# Refining a nanobody against a mycobacterial cyclase/dehydrase

The target was a cyclase/dehydrase from Mycobacteriaceae.

Target sequence: MAITEVREVTIEATPDEVMSVLVDMESLPQWSSAHQEIDILERDAEGRPTRARQVVKIVGVSDEQVLEYVFDDGGVSWTLVSSGQQRAQRGRYTLTPHGDASTLVRFELTVDLIAPLPGFLIRQGAKGLMDTATKGLRKRTLEVKRA

Starting nanobody, numbered sequentially along the chain: EVQLVESGGGLVQPGGSLRLSCAASGRTSIINAMAWYRQAPGKGRELVAGIANSGEIDYADSVKGRFTISRDNAKNTLYLQMNSLRPEDTAVYYCVAIRVIYPGDNETDFSLILYWGQGTLVTVSS

The predicted pose of the binder on its target:
């Protein structure tokens, strides 16, 4: 059963400032409770991650996943390469300039879990993931901007 | 620390009805949701229906309109009313209690523990 979630947040930072946080995947465990370990496996010519191994917790279930990333002018997309607890995953951050020095961030995530759980528990756990992916990103971006 | 006892299984004809019960005891205050799962011969366990402490309910598509999950909070008892039964509903039915554990104050950092009953057999056959 696939779960699809979409969330938006406005971040008081430029698209380049938001992108700098997204590229810095090794810092995810510092600000994302869903991410326990990150190991960058491959990078593109610009040094941006294209493949990473991650230890994560999804809807209360620990998993080890490998994601493949593609960075473009408007954001980053990824798909699942391998996992112990998921059949599939796709996601994207889309960054759109929003007025003076702000960015509208759209986060989309589709996850197909192997383990059958009641939908209300999946939605509850997905709320936490979506909050981290949007509100958490905003908080982290503003912290980095002020440093 | 949570004990679950299912009852109400048995043999029933196609088109018939059956009501499953699950009595929860022990540390029932830690339970955040309850559910019915089933396992047919040669298949994996599948979710049949779930009910949160909030009252939110989910059903598998295969049982929508035929099965009704309910809970009596005063008795710590979970029910599954099964109507219009079909041979493909034949399975061992499991009562499950679900605990959500928060190691800190962060609602986004939690773990699930599932407590399983022993199961009750439902056979739908002529």
């Amino acid at each position: 059963m696939a779960i699809t979630e979409v969330r938006e947040v406005t971040i008081e930072a430029t698209p380049d400032e938001v992108m700098s946080v997204l590229v810095d995947m090794e810092s995810l465990p510092q600000w994302s409770s869903a991410h326990q370990e990150i190991d960058i496996l491959e990078r593109d010519a610009e040094g941006r991650p294209t493949r990473a191994r991650q230890v994560v917790k999804i809807v209360g279930v620990s998993d080890e996943q490998v994601l493949e990333y593609v960075f473009d002018d408007g954001g980053v997309s990824w798909t699942l390469v391998s996992s112990g607890q998921q059949r599939a995953q796709r996601g994207r951050y889309t960054l759109t300039p929003h007025g003076d020095a702000s960015t509208l961030v759209r986060f989309e995530l589709t996850v197909d879990l192997i383990a059958p759980l009641p939908g209300f528990l999946i939605r509850q756990g997905a709320k936490g993931l979506m909050d981290t992916a949007t509100k958490g990103l905003r908080k982290r971006t503003l912290e980095v901007k002020r440093a | 620390e949570v004990q679950l006892v299912e009852s109400g299984g048995g043999l029933v004809q196609p088109g018939g009805s059956l009501r499953l019960s699950c009595a929860a005891s022990g540390r029932t205050s830690i339970i955040n949701a309850m559910a019915w799962y089933r396992q047919a011969p040669g298949k994996g366990r599948e979710l049949v229906a779930g009910i949160a402490n909030s009252g939110e309910i989910d059903y598998a598509d295969s049982v929508k309109g035929r099965f009704t999950i309910s809970r009596d909070n005063a008795k710590n008892t979970l029910y599954l009313q099964m109507n219009s039964l079909r041979p493909e509903d034949t399975a061992v039915y499991y009562c499950v209690a679900i605990r959500v554990i928060y190691p800190g104050d962060n609602e986004t950092d939690f773990s699930l523990i599932l407590y399983w009953g022993q199961g009750t057999l439902v056979t739908v056959s002529s």

Nothing was measured at the bench: all structures and effects on binding were computed predictions.

## Variant 1

The starting nanobody, the first working design, received E56P, D58P and N106L. In CDR2, Glu56 and Asp58 both contacted target Phe120 and formed salt bridges with Arg123, while Asn106 in CDR3 grazed target Ser33. With these mutations, predicted binding was greatly diminished, and the nanobody could not be placed reliably. Proline carries no charge and restricts the backbone, so it may have disrupted CDR2.

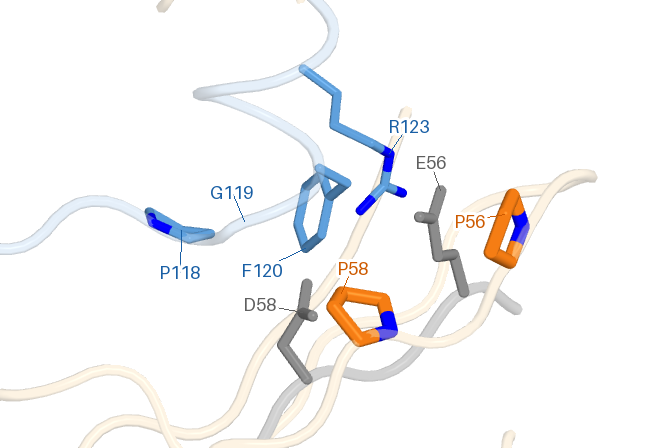
D58P and E56P near target Phe120 and Arg123, with old side chains gray, new ones orange and target residues blue. Throughout, dashed lines are the polar contacts of just the one model drawn; the text counts only contacts that most of the models share.

## Variant 2

A52F, V100Y and F110I came next. Ala52 had rested on target Phe120, Val100 had brushed Leu121, and Phe110 had covered Val59, Gly60 and Gly125. Modeling suggested far poorer binding and gave no dependable complex. Crowding by the new rings or loss of the Phe110 ring could have been responsible.

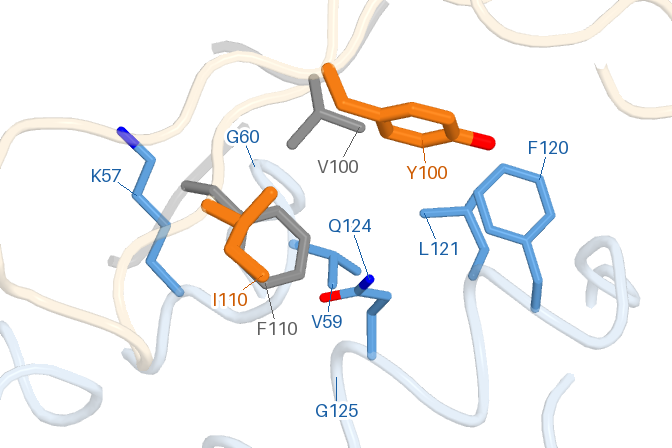
F110I and V100Y near target Val59, Gly60, Leu121 and Gly125.

## Variant 3

E56D shortened a partner of target Arg123, I98R replaced a side chain lying against target Pro118 and Leu121, and S111R altered one skirting target Lys57. In the model, the combination severely impaired binding, leaving the geometry uncertain. Arg98 plausibly put a charge against a nonpolar patch, though it was not tested alone.

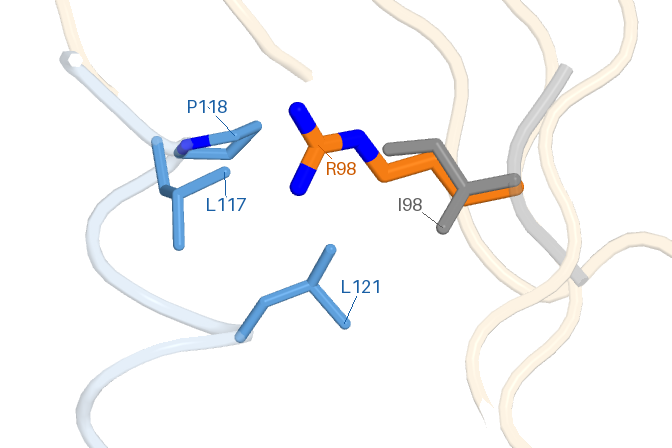
I98R beside target Leu117, Pro118 and Leu121.

## Variant 4

G50Q added a side chain where Gly50 had lightly touched target Pro118 and Phe120. This binder was predicted to hold the target less well than the working design. No trustworthy arrangement emerged, so the contacts offered no explanation.

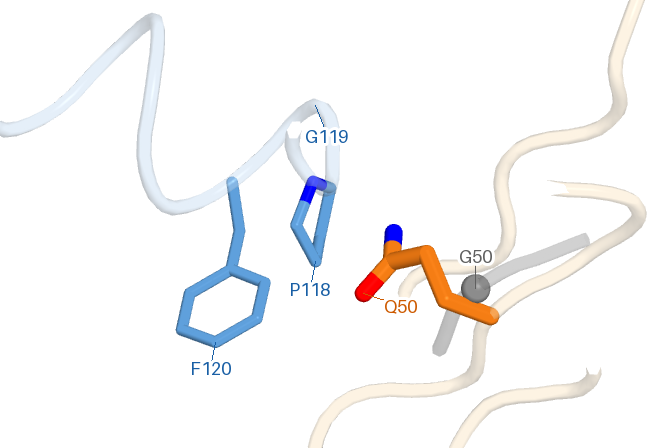
G50Q beside target Pro118, Gly119 and Phe120.

## Variant 5

This variant combined E56L, T108N and F110D. Glu56 had paired with target Arg123, Thr108 had hydrogen-bonded to Ser33, and Phe110 had lain across Val59 and Gly60. In their presence, computed binding was diminished, with no reliable placement. Exchanging an aromatic ring for a small acid was one possible cause.

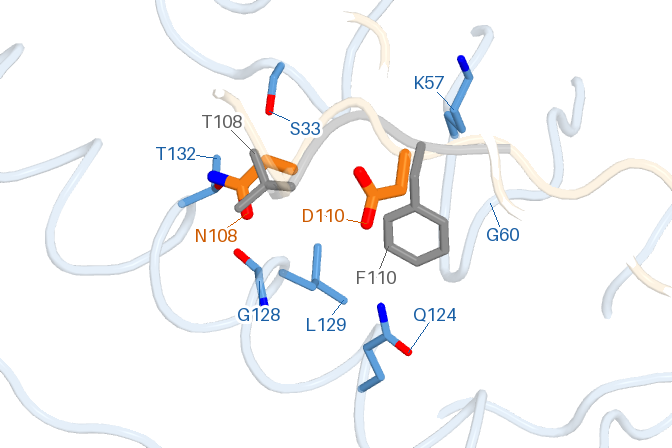
F110D and T108N near target Ser33, Gly60 and Gly128.

## Variant 6

A33V enlarged a CDR1 residue that touched target Phe120. The calculation suggested better binding, and this became the working design. Val33 reached both Phe120 and Leu121 on the target helix, so its extra methyl groups probably improved nonpolar packing. CDR3 also gained contacts with target Gln124 and Lys127, while binder Asp58 lost some of its own.

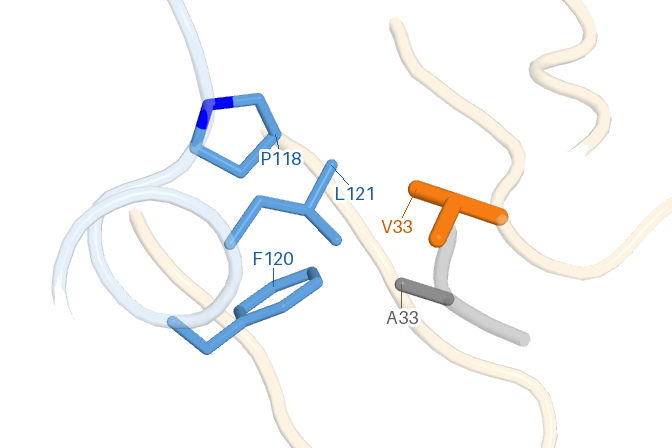
A33V beside target Pro118, Phe120 and Leu121.

## Variant 7

G50Q, V100I and P103L were applied together. Gly50 had grazed target Pro118 and Phe120, Val100 had grazed Leu121, and Pro103 had no lasting partner. As modeled, the set enhanced binding, and all three were carried forward.

Gln50 settled against target Pro118, Ile100 met Phe120 and Leu121, and Leu103 just reached Lys57, although binder Ala52 and Glu56 lost their contacts. Because G50Q alone had fared worse, its effect either depended on its neighbors, now including Val33, or was outweighed by the other mutations.

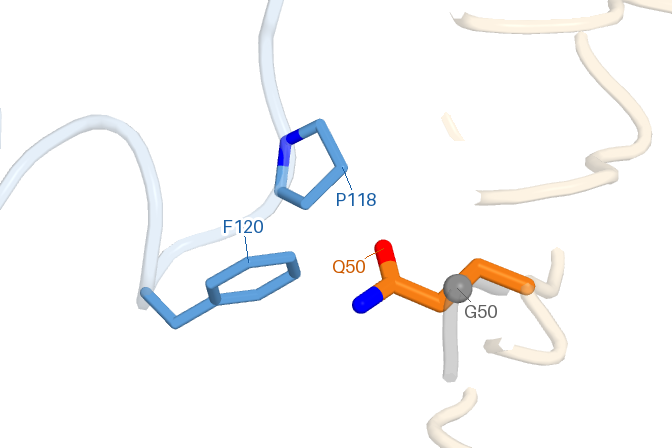
G50Q beside target Pro118 and Phe120.

## Variant 8

Q50G removed the side chain touching target Pro118, while E107D and S111D altered residues marginally in contact with target Gln124 and Lys57, respectively. The resulting binder was expected to hold far more weakly than the working design. Asp111 formed a salt bridge with target Lys57, but Ile98 left target Pro118 and Ile100 left Phe120. The ion pair apparently could not offset the lost packing.

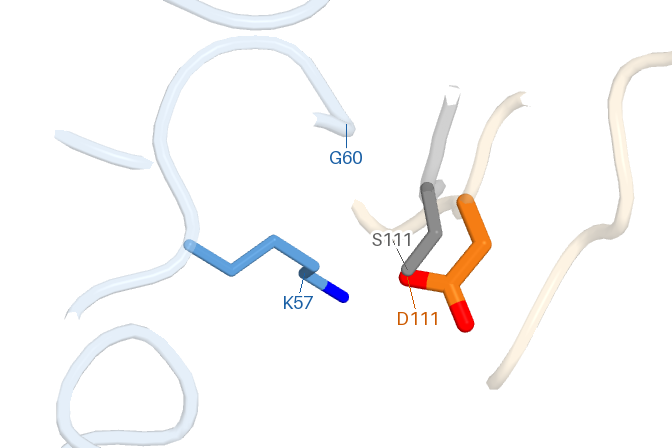
S111D beside target Lys57 and Gly60.

## Variant 9

The mutations were Q50V, E107D, S111L and I113T. Gln50 had lain against target Pro118, Glu107 and Ser111 had skimmed target Gln124 and Lys57, and Ile113 had no steady partner. With these changes, predicted binding was enhanced, and all four entered the working design.

Val50 kept the Pro118 contact, Asp107 hydrogen-bonded to target Gln124, and Leu111 and Leu103 both pressed against target Lys57. Thr113 remained unengaged. Lysine's long hydrocarbon stem may have suited the leucines, although no single mutation could be credited.

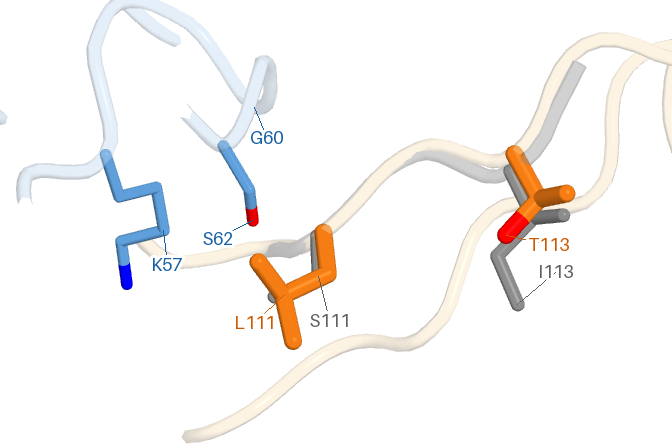
S111L and I113T with target Lys57, Gly60 and Ser62.

## Variant 10

V33Y, V50I, D107L and L112I all changed interface residues. Val33 had touched target Phe120, Val50 Pro118, and Asp107 Gln124, while Leu112 had spanned target Gly60, Leu117 and Leu121. Modeling suggested much poorer binding. Most contacts survived, so they explained little of the drop, though Leu107 could hydrogen-bond only through its backbone.

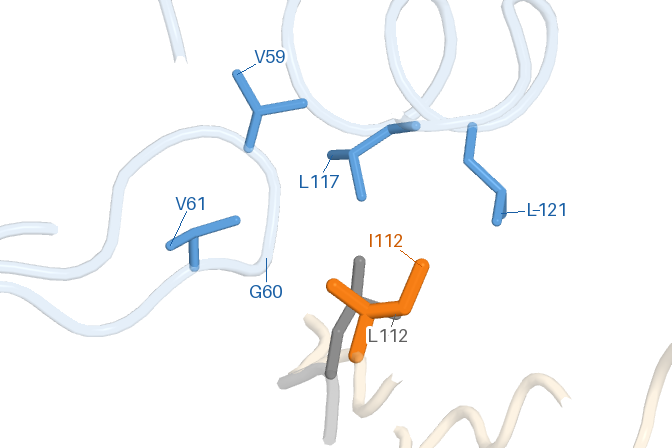
L112I among target Gly60, Leu117 and Leu121.

## Variant 11

Y102L, F110L and L111H altered CDR3. Tyr102 had brushed target Gln124, Phe110 had bridged the target's Val59 loop and Leu121 helix, and Leu111 had leaned on target Lys57. The modeled effect was a large impairment of binding. Leu110 reached neither Val59 nor Leu121, and binder Leu103 left Lys57. New hydrogen bonds to that lysine seemed a poor exchange for nonpolar contact.

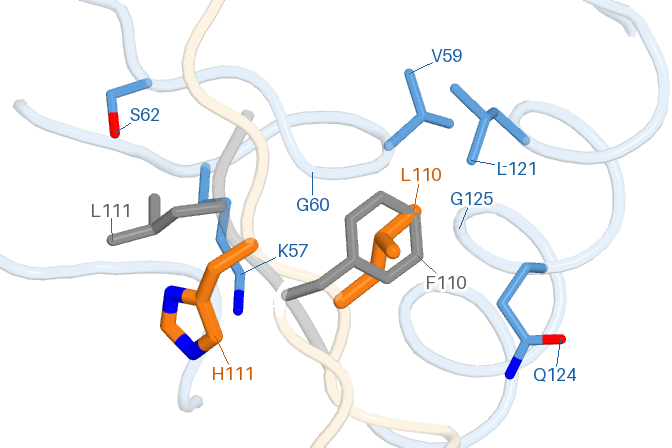
F110L and L111H near target Lys57, Val59 and Leu121.

## Variant 12

I100V, Y102S and F110Y followed. Ile100 and Phe110 had both contacted target Leu121, with Tyr102 at the edge of target Gln124. This binder was predicted to stick far less well than the working design. Tyr110 hydrogen-bonded to the target helix backbone, but it and Val100 gave up close packing with Leu121, which may have been the cost. Ser102 made no lasting contact.

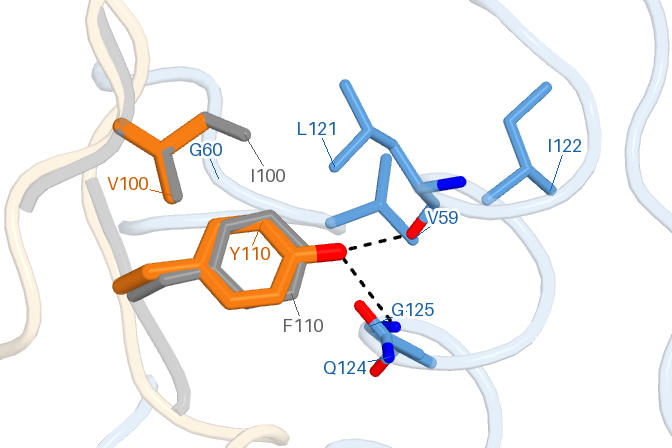
F110Y and I100V near target Val59, Leu121 and Gly125.

## Variant 13

N32S changed a residue outside the interface, while V33A, D107E and L111D changed partners of target Phe120, Gln124 and Lys57, respectively. In their presence, computed binding fell sharply. Ala33 lost its contact, Glu107 touched Gln124 without a hydrogen bond, and Asp111 paired with Lys57 as binder Leu103 withdrew. Undoing the favorable A33V probably contributed.

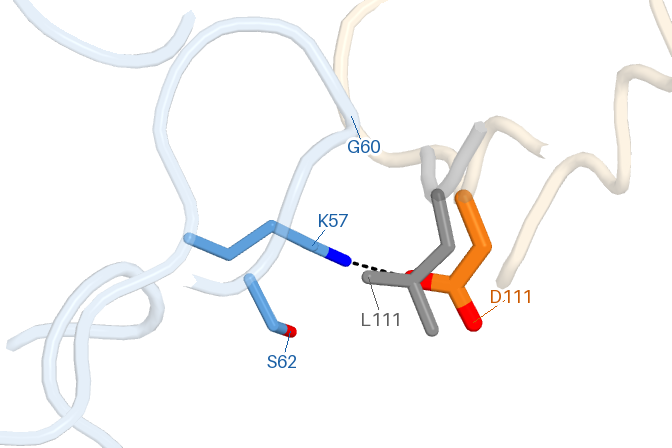
L111D beside target Lys57, Gly60 and Ser62.

## Variant 14

Here L111D accompanied S29D, V50G and L114S. Ser29 had no regular partner, whereas Val50, Leu111 and Leu114 had touched target Pro118, Lys57 and Leu117, respectively. The calculation suggested far poorer binding. The Asp111 salt bridge formed again, but Ser114 lost target Leu117, and packing around target Pro118 thinned. Loss of hydrophobic contact was again a likely cause.

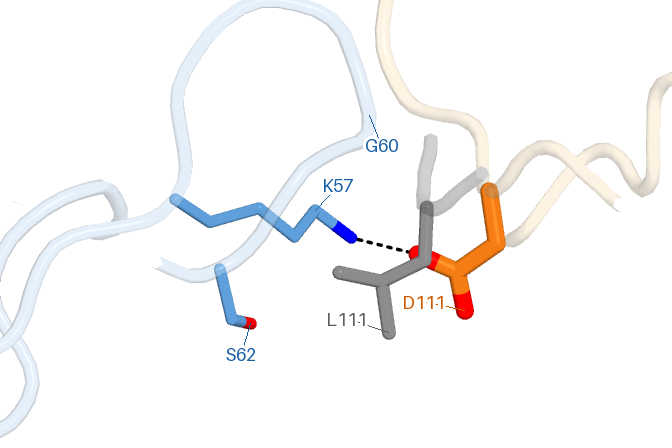
L111D with target Lys57, Gly60 and Ser62.

## Variant 15

This variant carried Y102K, D109E, L111Y and L114V. Asp109 had formed a salt bridge with target Lys57, which Leu111 also touched; Tyr102 had grazed target Gln124, and Leu114 had met Leu117. In the model, the set greatly impaired binding, and no credible complex resulted. Larger side chains may have crowded Lys57, but this remained conjecture.

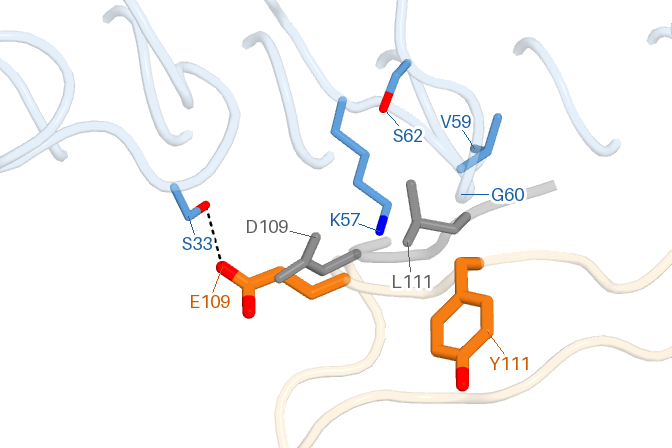
L111Y and D109E near target Ser33, Lys57 and Ser62.

## Variant 16

I98N, L103I, T108N and L114I were combined. Ile98, Leu103 and Leu114 had contacted target Pro118, Lys57 and Leu117, respectively, and Thr108 had lain along the target helix. The binder bearing them was predicted to hold much less well than the working design, and its position was unresolved. As in variant 3, a polar residue at binder position 98 was a suspect.

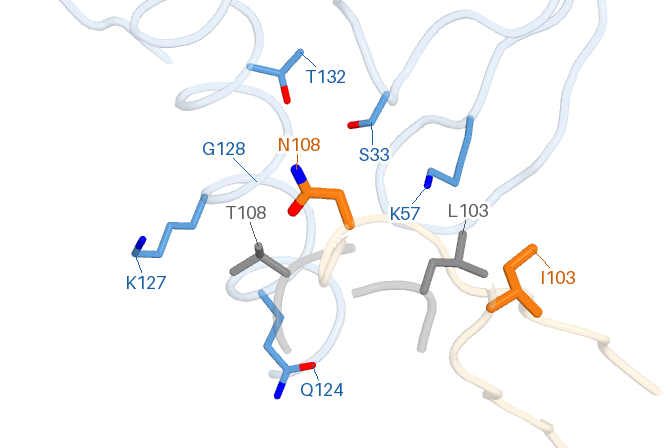
T108N and L103I, laid onto the working design's pose, near target Lys57, Gln124 and Lys127.

## Variant 17

T108D alone replaced the threonine resting on target Gln124, Lys127 and Gly128. In its presence, predicted binding appeared essentially unaffected, and the working design was retained. Asp108 gained a salt bridge with Lys127 but lay close to target Asp131, so attraction and repulsion may have canceled.

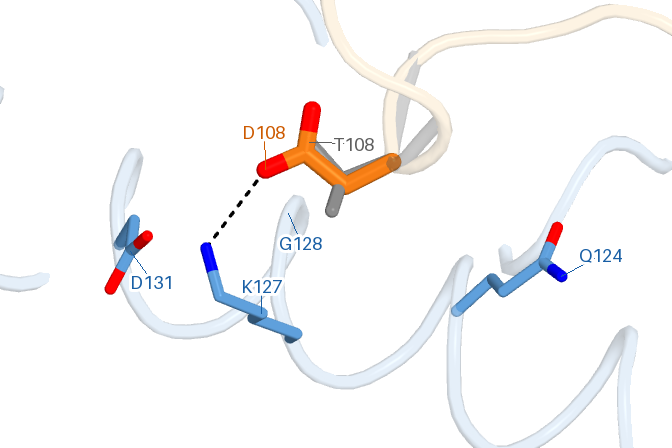
T108D among target Gln124, Lys127, Gly128 and Asp131.

## The resulting design

Variant 9 was the best overall, with predicted binding far better than that of the starting nanobody. It carried A33V, G50V, V100I, P103L, E107D, S111L and I113T.

Final sequence: EVQLVESGGGLVQPGGSLRLSCAASGRTSIINVMAWYRQAPGKGRELVAVIANSGEIDYADSVKGRFTISRDNAKNTLYLQMNSLRPEDTAVYYCVAIRIIYLGDNDTDFLLTLYWGQGTLVTVSS

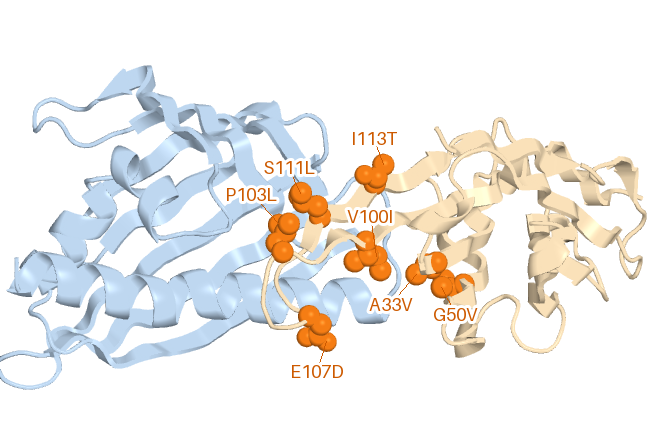
The final complex, with the target pale blue, the binder pale orange and side chains differing from the start as orange spheres.

## What the predictions favored

The predictions favored nonpolar coverage of the target from Pro116 to Leu121. The binder supplied it through aliphatic side chains at Val33, Val50, Ile98, Ile100, Leu112 and Leu114, supported by framework Tyr37 and Leu47. Only Val33 had its benefit shown in isolation.

Binder Phe110 linked the target's Val59 loop to the helix, and every variant replacing it fared worse, although each carried other mutations. Around target Lys57, the preferred arrangement was a salt bridge from Asp109 with packing from Leu103 and Leu111. Binder Asp107 hydrogen-bonded to target Gln124, and position 108 accepted threonine or aspartate.

The models disfavored combinations that placed prolines at binder positions 56 and 58, a polar residue at 98 or aspartate at 111. Above all, they argued against giving up close nonpolar packing for an extra salt bridge or hydrogen bond.